User: The only cysteine of a helix-turn-helix transcriptional regulator from Actinomycetes sits in a helical patch of hydrophobic side chains, flanked by charged ones. What does a nanobody need to bind there?

The target is: MEFFPSPDRRDDRPTVEKLVFDREERTSRREGNLEVSDQVGGPRPSGDVTYAQAVARQMFDRIADKWALLVVYRLGEGRLRFSELHSRIEGISHKMLTQTLRGLERDGVLTRHVFPTSPPSVEYALTEPGRELLEAVSVICRWTERHLPHIESARLGFDAAHQPGLTSP

The starting nanobody is: QVQLQESGGGLVQPGGSLRLSCAASGFTEDINVMRWYRQAPGEEREFVAFIIEILGQINYADSVKGRFTISRDNGKNTLYLQMNSLKPEDTAVYFCVAVDNLLQRSWGQGTQVTVSS

Folding the sequences together gives this model.
């Protein structure tokens, strides 16, 4: 089973569930990030657990982003140029890929290499921490595969008990 | 608890070939990732290759791509590294690493590869 879906399967889940999840995540993220820009972006004293926790929350936000996961996954196949990444991640806009690559580079997950060709060529590769991040993602994928029958059974049972339209809104 | 034993290292002339093996024991069934690293004297360890089975991915460092091939024996927790067209720059201790489903890493003790004329 492929864990990184085709563009057709990239399309969204039921709208109601996504809207609720998005709003709660957005609100939680903003409240949790009130101290973020200066306190996270600069050098910090070691031993501050609150600072490390803030950075970890930002990394969770990063890996929850489907575009970032797909970029990391594709770079797990090897070093790639922007156009190669764009072609291997169907449906991503040029702007979104640019933003995603910049965020991952800022977090040290990948490096951007400029080669002195004429014209200059640019390629992207995972760092060692980026490769380790991909390993962590693969653990979640294996967990999902192992428990897929249980997850499907639970979803069927929940949907049968909570059918939309059984009660007036 | 997982034990890794590398073998197949040795002395070889430039342009030669070696096949490294890494046998896993200790009865861990959920080895998800297997990797080769190498370390030359006085240098930091360098990524060589990995295989991540659940993702269907195999990847190589640029310095070895096209010359080295990583493979795994089906059902036998044995990892291989076929090294062709060896260069003096490939001289290093080669380590096998296994990563389980809890992200616990097990390292072998390494096997020496020396490429010299």
């Amino acid at each position: 089973m492929e864990f990184f879906p085709s563009p057709d399967r990239r399309d969204d889940r039921p709208t109601v569930e996504k809207l609720v999840f998005d709003r709660e995540e957005r609100t939680s993220r903003r409240e949790g990030n009130l101290e973020v820009s200066d306190q996270v972006g600069g050098p910090r004293p070691s031993g501050d657990v609150t600072y490390a926790q803030a950075v970890a929350r930002q990394m969770f936000d990063r890996i929850a982003d489907k575009w970032a996961l797909l970029v990391v996954y594709r770079l797990g196949e090897g070093r790639l140029r922007f156009s190669e990444l764009h072609s291997r991640i169907e449906g991503i806009s040029h702007k979104m890929l640019t933003q995603t690559l910049r965020g991952l580079e800022r977090d040290g997950v990948l490096t951007r290499h400029v080669f002195p060709t004429s014209p200059p060529s640019v390629e992207y590769a995972l760092t060692e921490p980026g490769r380790e991040l991909l390993e962590a993602v693969s653990v979640i994928c294996r967990w999902t595969e192992r428990h897929l029958p249980h997850i499907e059974s639970a979803r069927l049972g929940f949907d049968a008990a909570h059918q939309p339209g059984l009660t007036s809104p | 608890q997982v034990q890794l034993q590398e073998s197949g290292g040795g002395l070889v002339q430039p342009g030669g070939s070696l096949r490294l093996s890494c046998a896993a024991s200790g009865f861990t069934e959920d080895i998800n990732v297997m990797r080769w690293y190498r370390q030359a004297p006085g240098e930091e360890r360098e990524f060589v290759a990995f295989i991540i089975e659940i993702l269907g991915q195999i990847n190589y460092a640029d310095s070895v791509k096209g010359r080295f091939t990583i493979s795994r024996d089906n059902g036998k927790n044995t990892l291989y590294l076929q090294m062709n067209s060896l260069k003096p720059e490939d001289t290093a201790v080669y380590f096998c690493v296994a990563v389980d489903n809890l992200l616990q890493r097990s390292w072998g003790q390494g096997t020496q590869v020396t490429v010299s004329s």

Expert: Every structure and change in binding here comes from a prediction model and its rating of the interface, not from experiment. Each step modifies the incumbent, the best design so far. Replaced residues are always the binder's, and the partners they touch are the target's. Numbering is sequential along each chain, with no antibody scheme.

User: What happens with Q57D and D100R?

Expert: Gln57 in CDR2 hydrogen-bonds to the Tyr73 backbone and rests on Gly76, while Asp100 in CDR3 grazes Val139. Computed binding goes down sharply, with no reliable pose. Aspartate may be too short to keep that bond, but either replacement could be responsible.

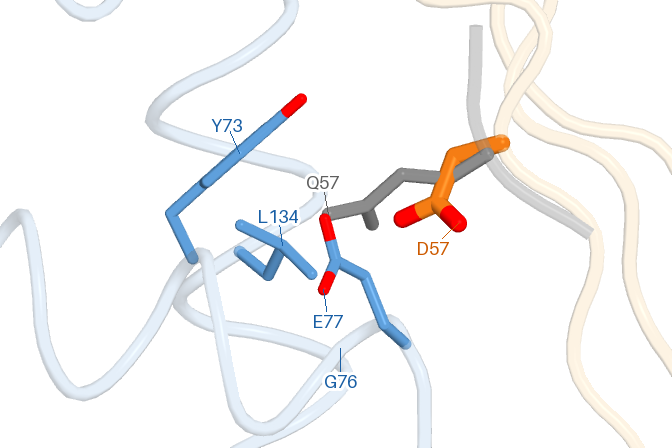
Q57D is overlaid on the earlier pose near target Tyr73 and Gly76, with the old side chain gray, the new orange and target residues blue. Only one of the repeated predictions is pictured each time, with dashes for its possible hydrogen bonds; the text follows the consensus of the predictions, so the two can differ.

User: And V33N with L55H?

Expert: Val33 in CDR1 touches Glu135, and Leu55 in CDR2 nestles among Phe4, Tyr73, Leu134, Ser138 and Cys141. The variant is predicted to bind far worse and has no settled placement. Both replacements add polarity, which probably suits the greasy surroundings of Leu55 especially poorly.

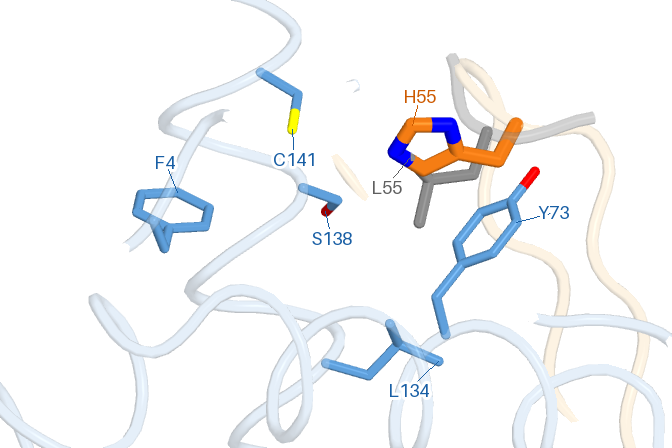
L55H is shown among target Phe4, Tyr73, Leu134 and Cys141.

User: What about F50W and N59D?

Expert: In CDR2, Phe50 lies against Gly76 and Arg131, and Asn59 hydrogen-bonds to the Gly76 backbone. This step scores level with the incumbent. Trp50 takes over that bond and reaches Leu134 and Glu135, while Asp59 forms a salt bridge with Arg131. Binder Ile52 loses Leu134, so gains and losses may cancel.

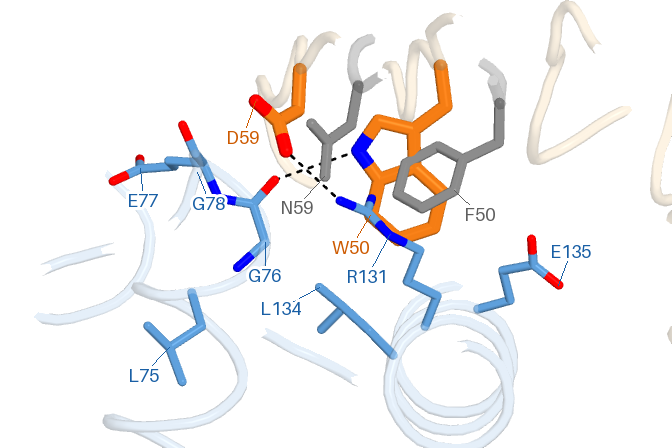
F50W and N59D appear beside target Gly76, Arg131 and Leu134.

User: How does L55H fare with L103P?

Expert: Leu55 occupies the patch by Cys141, and Leu103 in CDR3 covers Glu135, Ala136 and Val139. The pair is far inferior by the score, with no dependable pose. Histidine is again a suspect, though proline could also distort CDR3.

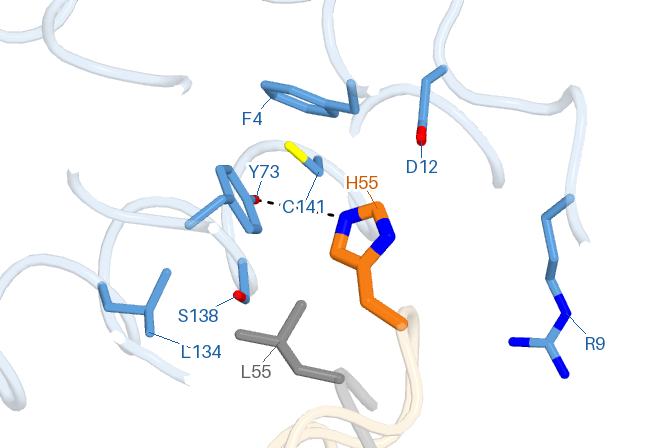
L55H is drawn with target Tyr73, Leu134 and Ser138.

User: What do I54L and R105H do?

Expert: Ile54 in CDR2 contacts Phe3, Ser138, Cys141 and Arg142, while Arg105 in CDR3 forms salt bridges with Glu132 and Glu135. These replacements are predicted to diminish binding greatly. No clear pose emerges, but leucine's different branching or histidine's lack of a steady charge could matter.

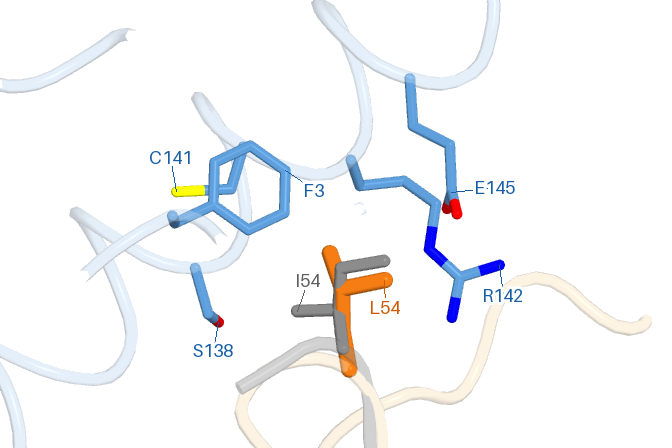
I54L sits near target Phe3, Cys141 and Arg142.

User: Suppose R35G, I52G and R105K come together.

Expert: Arg35 in CDR1 pairs with Glu128 and Glu135, Ile52 touches Leu134, and Arg105 pairs with Glu132 and Glu135. The variant scores far below the incumbent and cannot be placed reliably. Lysine keeps the charge, so the two glycines, which strip away contacting side chains, are the likelier cause.

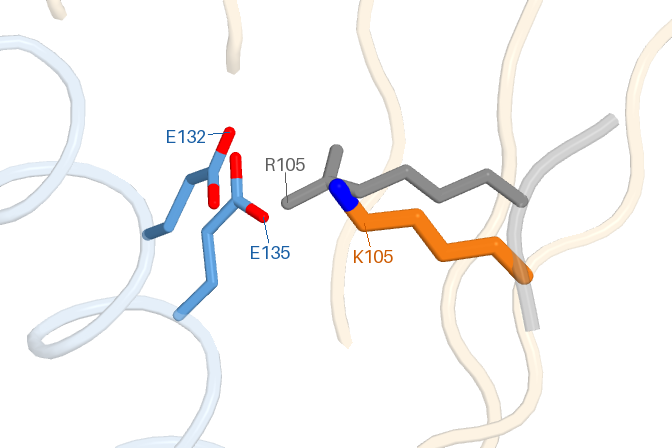
R105K is shown with target Glu132 and Glu135.

User: And N59R with R105H?

Expert: Asn59 bonds to the Gly76 backbone, and Arg105 holds its two glutamates. Computed binding goes down, leaving the pose uncertain. Arg59 might be repelled by target Arg131, although the histidine's effect cannot be separated out.

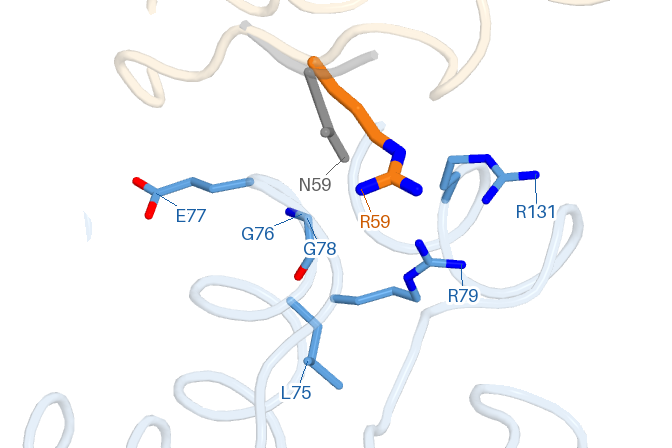
N59R appears near target Gly76, Arg79 and Arg131.

User: What comes of N32D and N59Y?

Expert: Asn32 in CDR1 hydrogen-bonds to Ser138 and Arg142, and Asn59 to Gly76. Predicted binding is essentially unchanged. Asp32 rests on Arg142 and Tyr59 on Gly78 and Arg131, so new packing may offset the lost hydrogen bonds.

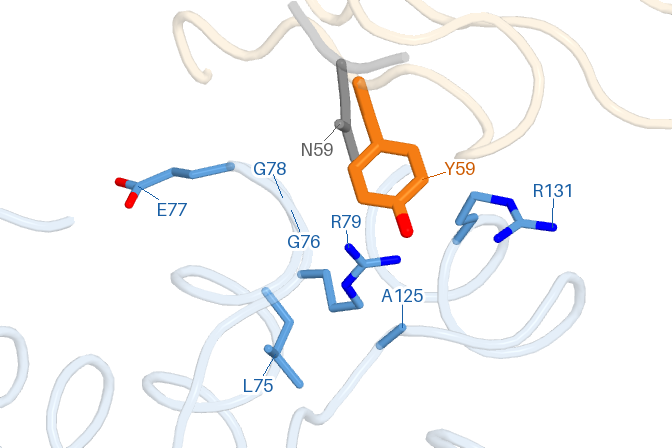
N59Y is drawn beside target Gly76, Gly78 and Arg131.

User: How about Q57I and R105K?

Expert: Gln57 meets Tyr73 and Gly76, and Arg105 bridges Glu132 and Glu135. The variant scores about the same, so the starting design remains the incumbent. Ile57 trades a backbone hydrogen bond for contact with Leu134, and Lys105 keeps only the Glu132 bridge. Neither lost interaction seems essential.

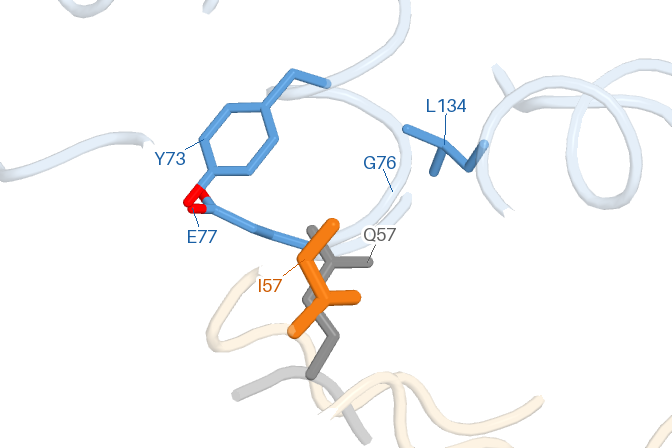
Q57I is shown with target Tyr73, Gly76 and Leu134.

User: What about F50E, L55R and L103W?

Expert: Phe50 lies on Gly76 and Arg131, Leu55 by Leu134 and Cys141, and Leu103 on Ala136 and Val139. This combination is predicted to bind much worse, with no trustworthy pose. Burying two new charges is probably costly, and tryptophan may crowd the helix.

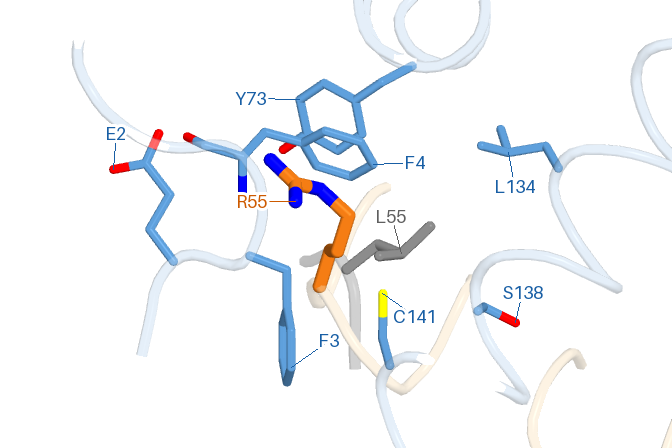
L55R is overlaid on the earlier pose among target Tyr73, Leu134 and Cys141.

User: And F50E with R105G?

Expert: Phe50 leans on Gly76 and Arg131, while Arg105 engages Glu132 and Glu135. Computed binding goes down steeply, and the placement is unresolved. Losing an aromatic ring while making the binder more negative plausibly suits this glutamate-rich stretch badly.

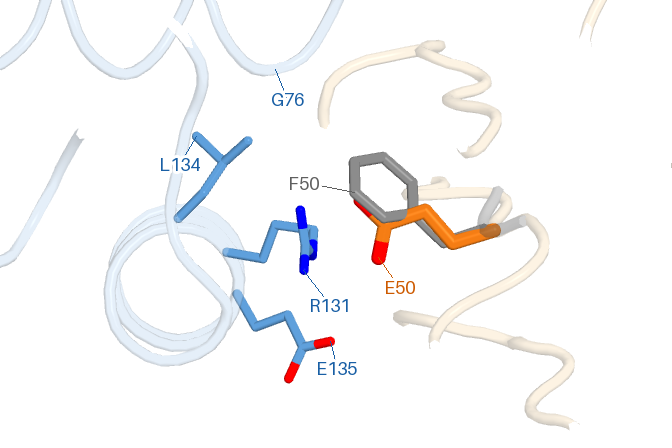
F50E is overlaid on the earlier pose near target Arg131 and Glu135.

User: What happens with N32D and V33I?

Expert: Asn32 bonds to Ser138 and Arg142, and Val33 touches Glu135. The pair is predicted to boost binding, and the variant becomes the incumbent. Asp32 lies against Arg142, and Ile33 against Glu135. Isoleucine may fill the space more fully, and aspartate may complement the arginine's charge, but neither is tested alone.

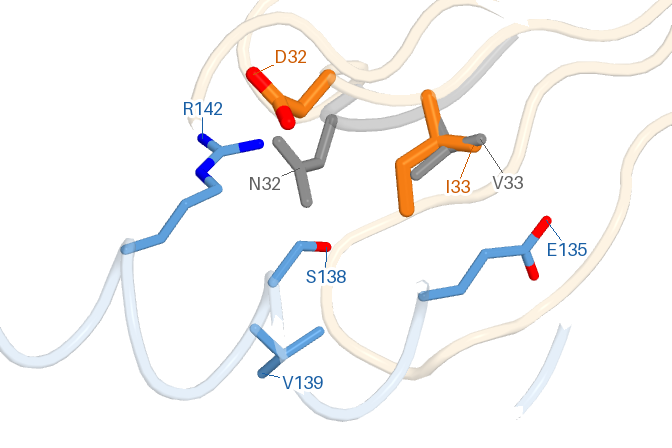
N32D and V33I appear with target Glu135, Ser138 and Arg142.

User: From there, what do I33K and N59Y do?

Expert: Ile33 rests on Glu135, and Asn59 now bonds to the backbones of Leu75 and Gly76. The result is far inferior by the score and lacks a reliable pose. It differs from the tolerated N32D and N59Y variant only at position 33, which implicates lysine. Despite the nearby glutamate, this spot appears to need nonpolar packing.

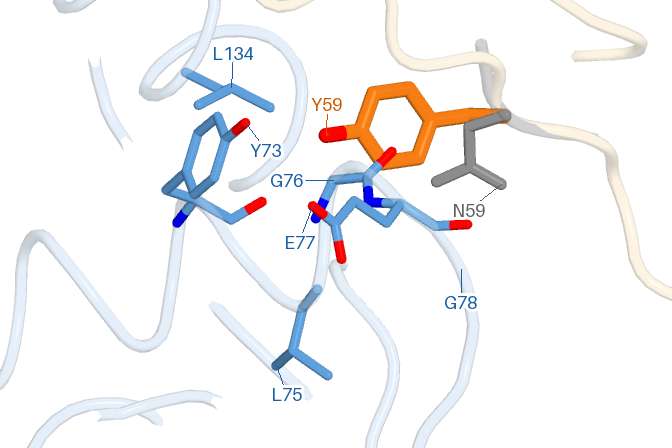
N59Y is overlaid on the earlier pose beside target Leu75 and Gly76.

User: How do I54Y, Q57I and N101D fare?

Expert: Ile54 touches Phe3, Ser138, Cys141, Arg142 and Glu145. Gln57 bonds to the Tyr73 backbone, and Asn101 in CDR3 to Arg142. This variant scores above the incumbent, and all three replacements carry forward.

Tyr54 lies over Cys141 and Arg142 and hydrogen-bonds to Glu145, Ile57 reaches Leu134, and Asp101 forms salt bridges with Arg142 and Arg146. Since Q57I belongs to an earlier neutral pair, the ring and the charge pairing are the likelier contributors.

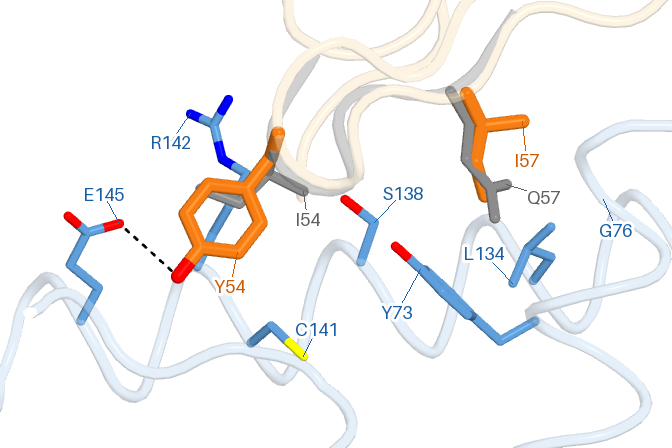
I54Y and Q57I are shown with target Tyr73, Cys141, Arg142 and Glu145.

User: And L55F with R105L?

Expert: Leu55 now touches Leu134 and Ser138 and makes a backbone hydrogen bond to Tyr73. Arg105 still bridges Glu132 and Glu135. Computed binding goes up, giving a new incumbent.

Phe55 spans Tyr73, Leu134, Val137, Ser138 and Cys141. Leu105 makes no lasting contact, and binder Arg35 loses its Glu128 bridge. Filling the hydrophobic patch more completely probably outweighs the lost salt bridges, though the replacements are not separated.

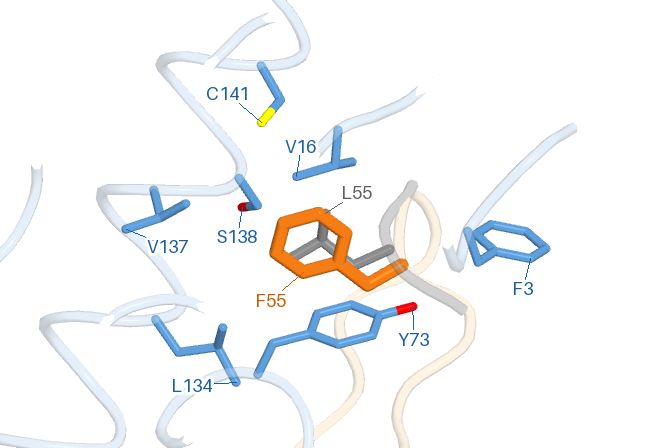
L55F sits among target Tyr73, Leu134, Val137 and Cys141.

User: What about E29D, Y54I and D101N?

Expert: Glu29 in CDR1 has no regular partner, Tyr54 covers Cys141 and Arg142, and Asp101 pairs with Arg142 and Arg146. The variant is predicted to bind worse. Asp29 stays unengaged and Ile54 regains Phe3 and Ser138, but Asn101 only brushes Val139 and Arg146. The missing salt bridges are a plausible cause, perhaps along with the missing ring.

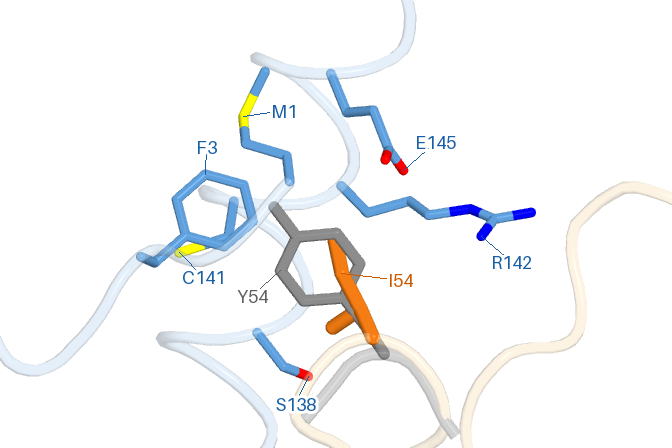
Y54I is drawn with target Phe3, Ser138, Cys141 and Arg142.

User: What comes of I52M and G56P?

Expert: Ile52 contacts Leu134 and Glu135, while Gly56, also in CDR2, skims Glu77. This step scores far below the incumbent. Met52 keeps the same partners and Pro56 hardly engages, while binder Tyr37 loses its hydrogen bond to Glu128 and binder Phe50 leaves Glu135. These shifts do not fully explain so large a drop; proline may strain the loop.

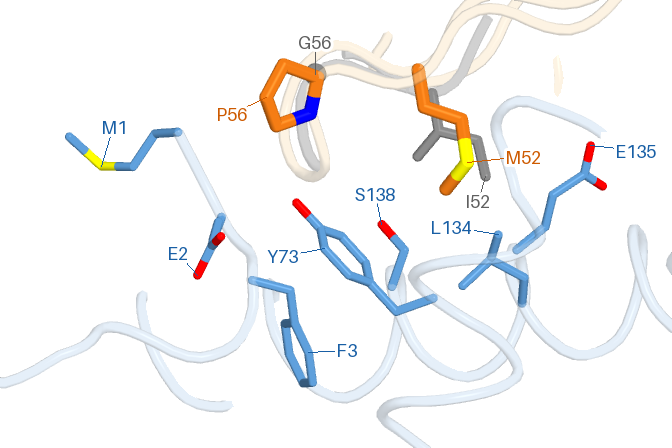
I52M and G56P appear near target Tyr73, Leu134 and Glu135.

User: And Y54V with D101N?

Expert: Tyr54 lies on Cys141 and Arg142, and Asp101 bridges Arg142 and Arg146. The pair is predicted to diminish binding greatly. Val54 touches Ser138 and Arg142 but misses Cys141, and Asn101 keeps just a hydrogen bond to Arg142. The drop exceeds that of the step containing Y54I and D101N, suggesting that size matters at position 54.

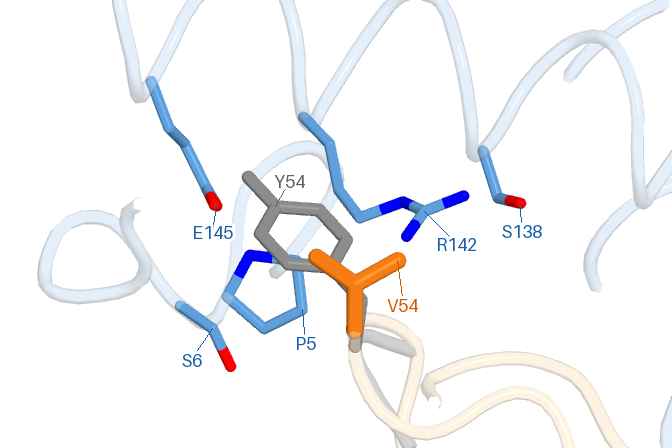
Y54V is shown near target Ser138 and Arg142, with the old binder overlaid on the new pose.

User: Which design is best overall?

Expert: The one carrying N32D, V33I, I54Y, L55F, Q57I, N101D and R105L is far superior to the start by the score, with a moderately confident predicted interface.

Its sequence is: QVQLQESGGGLVQPGGSLRLSCAASGFTEDIDIMRWYRQAPGEEREFVAFIIEYFGIINYADSVKGRFTISRDNGKNTLYLQMNSLKPEDTAVYFCVAVDDLLQLSWGQGTQVTVSS

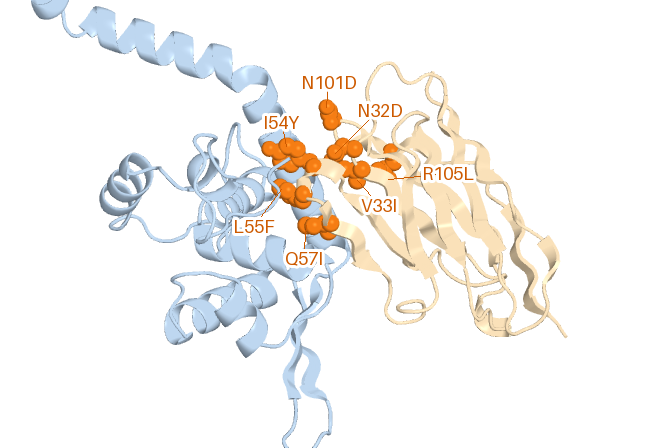
The whole final complex shows the target in pale blue and the binder in pale orange, with side chains that differ from the start as orange spheres.

User: So what does this target want from a binder?

Expert: The predictions favor a hydrophobic CDR2 with aromatic rings around target Cys141: Phe55 toward Tyr73, Leu134 and Val137, and Tyr54 toward Arg142. The binder's Ile33, Phe50, Ile52, Ile57 and Leu103 extend that nonpolar surface.

Around it, they favor matched polar partners, with binder Asp101 facing Arg142 and Arg146, Arg35 facing Glu135, and framework Asp62 and Tyr37 facing Arg79 and Glu128 respectively. Binder position 59 tolerates asparagine, aspartate or tyrosine in the combinations tried, and position 105 can do without a charge, at least alongside Phe55.

They disfavor polar or charged side chains at 33 and 55, glutamate at 50, a small residue at 54, glycines at 35 and 52, and prolines in the contacting loops. Most of those warnings rest on combined replacements, so each individual cause remains an inference.